The target is the flagellar protein FliS from Planctomycetaceae.

Target sequence: MSFAQQAYRRSTQTQWTRIDLLLALYAATERTLLAGAAAVEQNDLDQASAKAVHARKQLLAILEGVEPGPDGGADNIRRLLTFCHHCVNVNTSASWNDAARIIRTLKSAFEGVQDEARQLEAAGEIPSLDVTSRRAVVA

Starting minibinder: MELSPRERVARRLQERLRGNGGELADLVEKARRFLEANPDAEERLRAEVRRRPAELRDQPSPEGFLFKVGANQRIYLN

Co-folded model of the target and the binder:
Amino acid sequence: MSFAQQAYRRSTQTQWTRIDLLLALYAATERTLLAGAAAVEQNDLDQASAKAVHARKQLLAILEGVEPGPDGGADNIRRLLTFCHHCVNVNTSASWNDAARIIRTLKSAFEGVQDEARQLEAAGEIPSLDVTSRRAVVA
Amino acid sequence: MELSPRERVARRLQERLRGNGGELADLVEKARRFLEANPDAEERLRAEVRRRPAELRDQPSPEGFLFKVGANQRIYLN
């Protein structure tokens, strides 16, 4: 086996799972919100505006994965995500930091199941993130 | 009662989300009151973002992938 083939195998051993990609989204969102807080604190209106555009897309992407329902537990998550958007619109250092704290707390919950979720995907118990047909629920 | 492997992950996730509620108690209350006063707030977020993602909808793009990743979490929440 050539050195090039060994290097390629090492790179594919770190392939991202569904949970890894999801946690990366939550982490990126947290960083964007903290950067927005810092921009406001420095009175950098251009940077705060750019971070707000980014944050709105990230928040909506997360929100699309939480199904709406009649006052179930998921409704609290949807309320918190919508409130994060409100915090961005309030546009104070404190409000941006409140939004970041919400995202960090949600991220922490998913971090707690990260290893098990990785194992489920590796075992084929849940599908990899790709085409729609591969997202079918396993019964 | 036996849960499937996926259902065990979902249950553990819900327990962690419930346990974290104390850390956010002040923000949970603020969010509840805000949403009661602003019932259209979610629709407003969707309207603000959709104009930009709709312009890129048919392209393989970081924004399209972002939404694909976000939708992924439903496998753990349902």

Nothing here is measured; every structure and outcome is a computed prediction.

## Step 1: E42A, Q73M

With E42A and Q73M, the binder is predicted to bind as before, so the starting design remains the incumbent. In helix 2, alanine gives up the salt bridge to target R78. In helix 4, methionine trades hydrogen bonds with target Y26 and the I62 backbone for packing on Y26, V66 and F110, which may compensate.

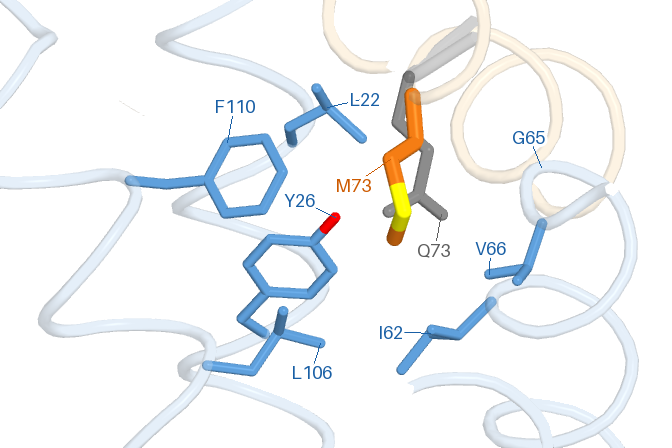
Q73M near target Y26, V66 and F110, with the old side chain gray, the new orange and target residues blue. The close-ups each come from a single predicted structure, whose polar contacts are dashed; only those that persist from model to model count as bonds in the text.

## Step 2: R16W, Q73M

The R16W, Q73M variant engages the target about as strongly as the incumbent in the model, and is dropped. Tryptophan in helix 1 exchanges hydrogen bonds to the backbone of target S108 and A109 for contact with T105, L106 and A109. Methionine again replaces polar bonds with packing.

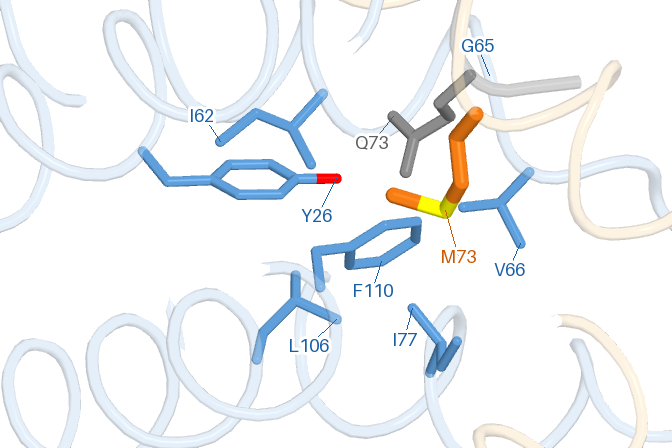
Q73M with target Y26, G65, V66 and F110.

## Step 3: F65Y, R74E

For F65Y with R74E, the predicted verdict is an equivalent binder, which is not kept. Both sit in helix 4. The ring at 65 leaves target L21 and, now bearing a hydroxyl, hydrogen-bonds to S11. Glutamate replaces a backbone bond to target G65 with one to E67, but approaches the like-charged D71.

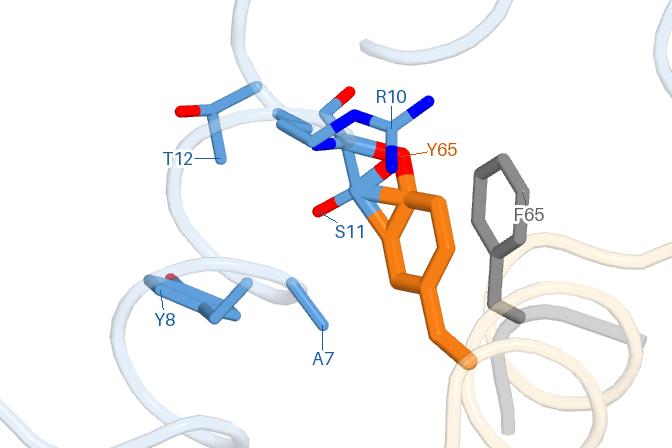
F65Y near target Y8 and S11, with the old binder laid onto the new pose.

## Step 4: V28R, Y76V

Against the incumbent, V28R with Y76V ties on predicted affinity and is set aside. Arginine in helix 1 touches target L80, as valine did. In helix 4, V76 keeps nonpolar contact with target I19 but loses tyrosine's hydrogen bond to that backbone and its reach to A117 and I126.

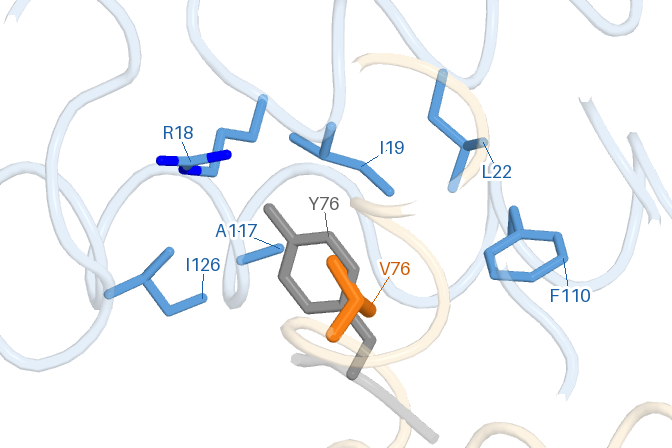
Y76V with target I19, A117 and I126.

## Step 5: P60D, L77I

Introducing P60D and L77I increases predicted affinity, and this becomes the incumbent. Loop position 60 has no lasting target contact before or after. In helix 4, the branched isoleucine rests on target F110, whereas leucine touched V66. A better hydrophobic fit is plausible, but neither swap is isolated.

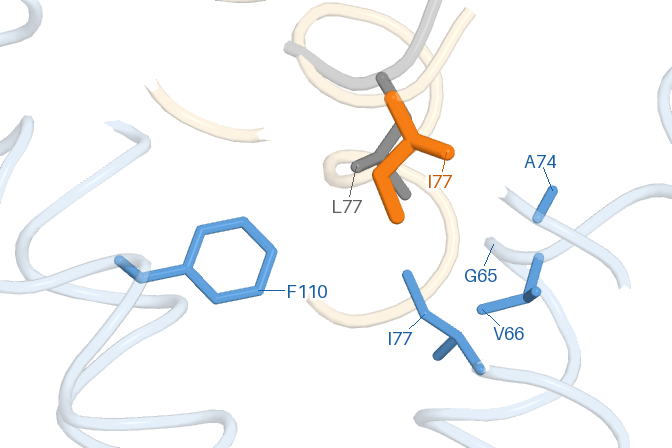
L77I with target V66 and F110.

## Step 6: F34L, L45I, R74E

With F34L, L45I and R74E, the binder is predicted to bind less readily, and the swaps are discarded. L34 in helix 1 retains target F83 and H86. I45 in helix 2 keeps target T82 and H85 but loses L60 and L63. E74 forfeits the salt bridges that arginine makes to target E64 and E67 in this incumbent. Charge mismatch may contribute, although R74E was part of a tie in step 3, where those bridges were absent.

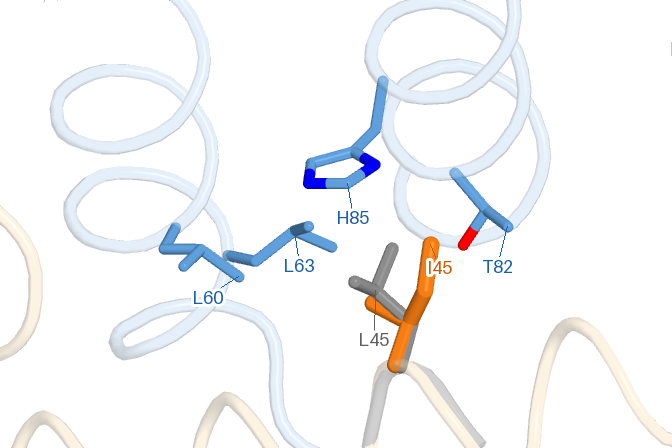
L45I with target L60, L63, T82 and H85.

## Step 7: L24R, L27D, A31G

The L24R, L27D, A31G variant is predicted to engage the target far less strongly, so the incumbent stands. Along helix 1, R24 loses target I102, D27 keeps I102 and forms a salt bridge with R101, and G31 only grazes F83. The likely cost is placing charges on a hydrophobic face, perhaps compounded by glycine loosening the helix.

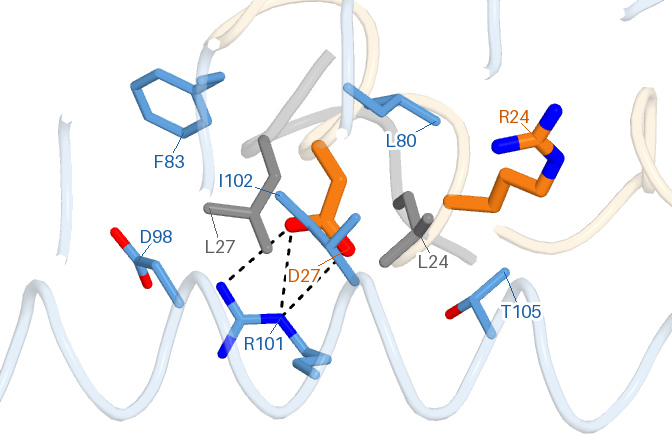
L27D and L24R with target R101, I102 and T105.

## Step 8: P62E, I77L

For P62E with I77L, the computed verdict is an equivalent binder, and neither is retained. In helix 4, glutamate adds hydrogen bonds to target S2 and Q5 where proline made no stable contact. Leucine returns from target F110 to V66. Either the effects offset each other or isoleucine matters little.

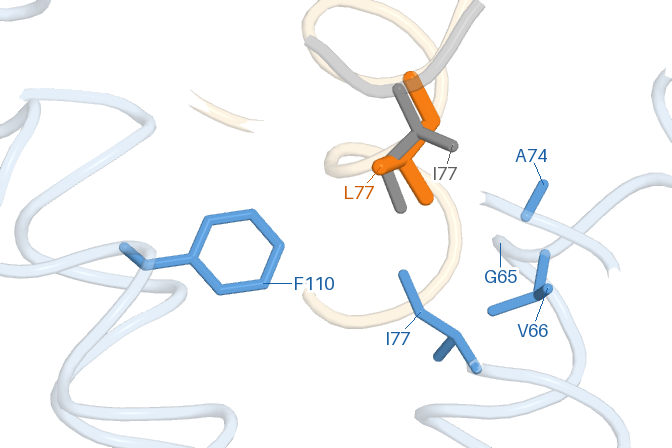
I77L with target V66 and F110.

## Step 9: L66V, Q73L, I75V

Against the incumbent, L66V, Q73L and I75V together lose on predicted affinity and are rejected. The pose shifts and helix 4 gives up much of its grip. Position 66 leaves target L25 and A61, 73 loses its bonds to Y26 and I62, and 75 leaves I126. Since methionine was tolerated at 73, lost packing seems a likelier cause than lost hydrogen bonds alone.

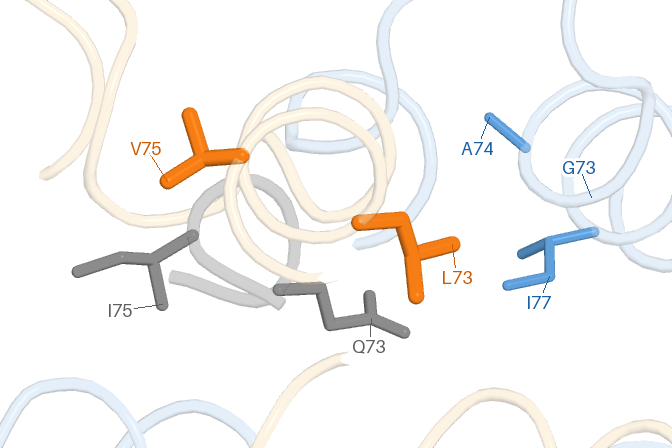
Q73L and I75V near target G73, A74 and I77, with the old binder laid onto the new pose.

## Step 10: L13Q, A41G, E42D

Introducing L13Q, A41G and E42D decreases predicted affinity, so none is kept. Q13 in helix 1 still meets target A109, F110 and V113, presumably a poor setting for a polar amide. In helix 2, G41 loses a faint contact with target T82, while the shorter D42 keeps the bridge to R78 but loses R79 and T82. Glycine may also weaken that helix.

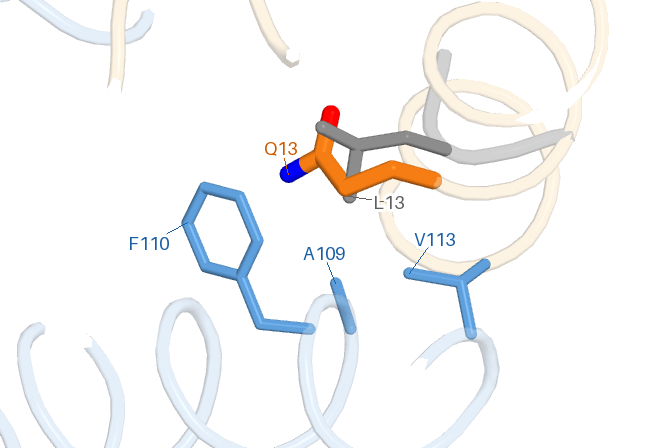
L13Q against target A109, F110 and V113.

## Step 11: V69T, R74K

With V69T and R74K, the modelled binder binds about as before, leaving the incumbent in place. In helix 4, the more polar threonine leaves target L21 and L25. Lysine loses the salt bridges to target E64 and E67, though its backbone bonds to R18. The pose shifts, and the contacts do not explain the tie.

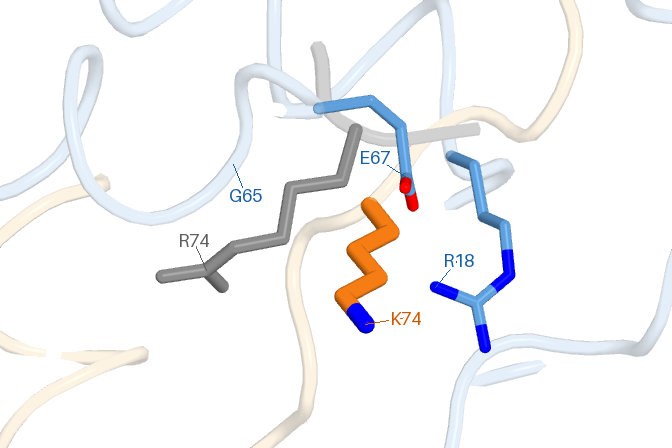
R74K with target R18, G65 and E67, the old binder laid onto the new pose.

## Step 12: V9L, G21F

The V9L, G21F variant is predicted to engage the target more strongly and becomes the incumbent. In helix 1, leucine keeps target V113, E116 and L120 and adds A117. Phenylalanine covers target N76, I77 and L80, where glycine had no steady contact. Both probably bury more nonpolar surface, though their shares are unknown.

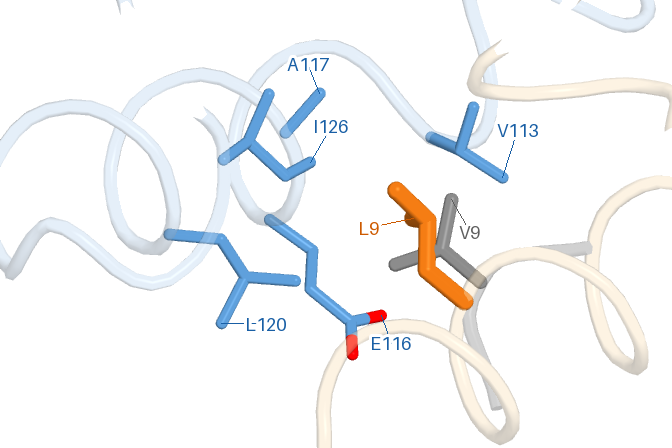
V9L with target V113, E116, A117 and L120.

## Step 13: L27F, V28I, L45A

For L27F, V28I and L45A, the predicted verdict is an equivalent binder, which is passed over. In helix 1, F27 keeps leucine's partners, target D98, R101 and I102, while I28 adds N76 to L80. A45 in helix 2 retains only target H85. Extra bulk on one helix may balance the loss on the other.

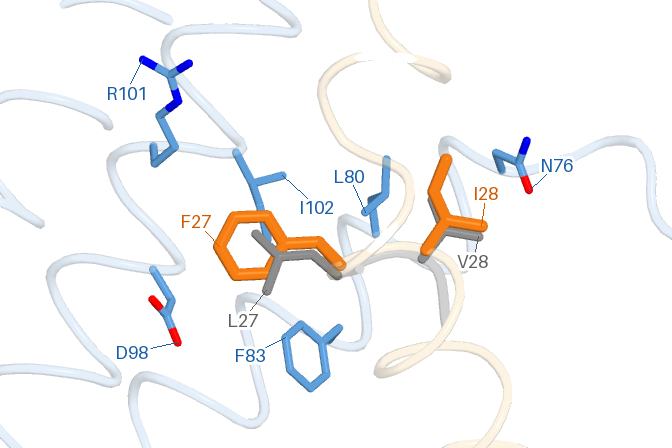
L27F and V28I with target N76, L80, R101 and I102.

## Step 14: L13F, L45D

Against the incumbent, L13F with L45D ties on computed affinity and is not adopted. F13 stays on target A109 and F110, exchanging V113 for I77. D45 loses target L60 but hydrogen-bonds to T82 and H85, polar neighbours that may explain why a charge is tolerated here.

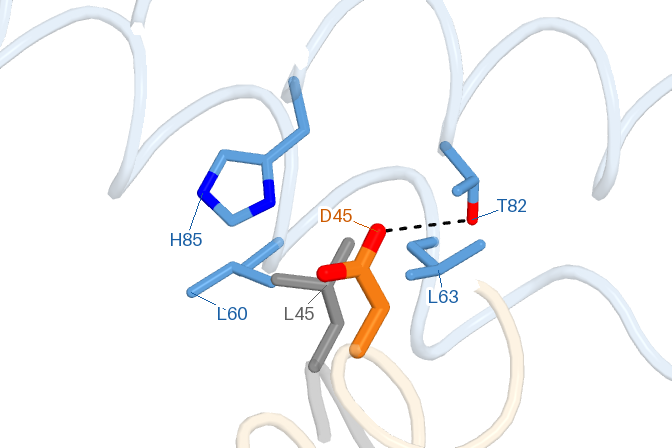
L45D with target L60, L63, T82 and H85.

## Step 15: L45M, R46E

Introducing L45M and R46E leaves predicted affinity about unchanged, and the incumbent stays. In helix 2, methionine preserves leucine's contacts. E46 turns a like-charge approach to target R78 into a salt bridge but gives up L63, V66 and P68. Binder E42 loses its own bridge to R78, so the pairing seems merely to move.

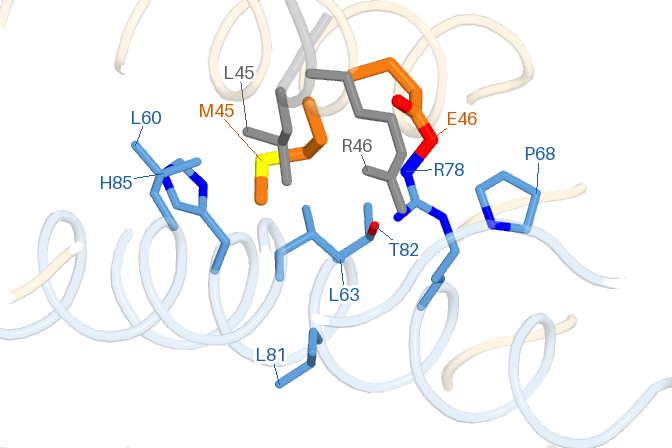
L45M and R46E with target L63, R78, T82 and H85.

## Step 16: Q14R, G70A, N72S

With Q14R, G70A and N72S, the binder is predicted to bind more readily and takes over as incumbent. Position 14 in helix 1 has no lasting target contact either way. In helix 4, alanine settles on target A61, which glycine only brushed, and may stabilize the helix. Serine keeps the hydrogen bond to target R18 but releases L129. The gain belongs to the set.

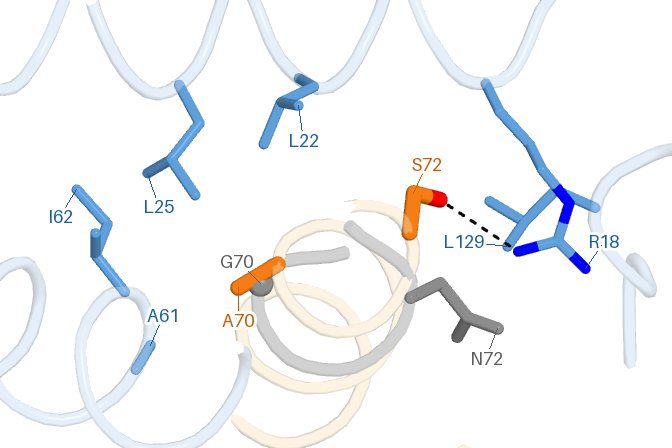
G70A and N72S with target R18, A61 and L129.

## Step 17: A41Q, Y76Q

The A41Q, Y76Q variant is predicted to engage the target far less strongly and is discarded. Position 41 hardly touches target T82 in either form. Q76 loses tyrosine's hydrogen bond and all its packing on target I19, L22, F110, A117 and I126. Since valine was tolerated on an earlier incumbent, losing nonpolar contact altogether is the likelier problem, though A41Q may contribute.

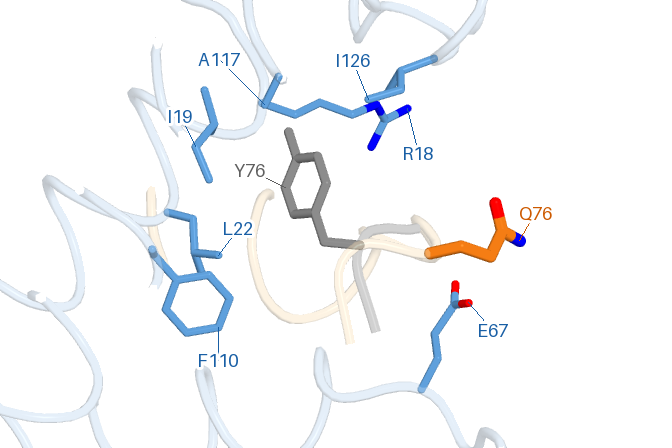
Y76Q with target I19, L22, F110, A117 and I126.

## What the target wants

The best design comes from step 16 and carries V9L, Q14R, G21F, P60D, G70A, N72S and L77I. It is predicted to bind far better than the start, with a confidently modelled interface.

Final sequence: MELSPRERLARRLRERLRGNFGELADLVEKARRFLEANPDAEERLRAEVRRRPAELRDQDSPEGFLFKVAASQRIYIN

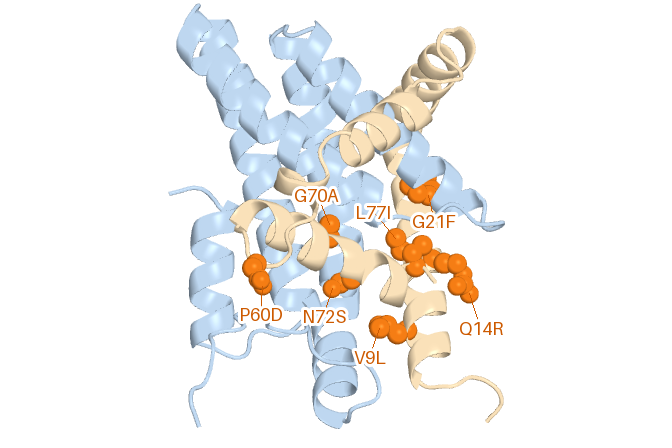
The final complex, with the target pale blue, the binder pale orange and side chains that differ from the start as orange spheres.

Because the swaps came in groups, preferences at single positions are inferences. The predictions favor a hydrophobic face on binder helix 1: leucine at 9 against target V113 and L120, leucine or phenylalanine at 13 against F110, phenylalanine at 21 against I77 and L80, and bulky nonpolar residues at 24 and 27 against I102.

On binder helix 4, they favor retaining L66, I75 and a nonpolar side chain at 76, where tyrosine reaches most widely. Alanine suits 70, and isoleucine or leucine suits 77. Binder S72 and Q73 supply hydrogen bonds to target R18 and Y26, although methionine can serve at 73. Helix 2 is more permissive, accepting small, acidic or long nonpolar residues at 45.

The predictions argue against polar or charged residues at binder 13, 24, 27 and 76, new glycines in the helices, and trimming several helix 4 contacts at once. Added salt bridges and hydrogen bonds alone give little sign of helping.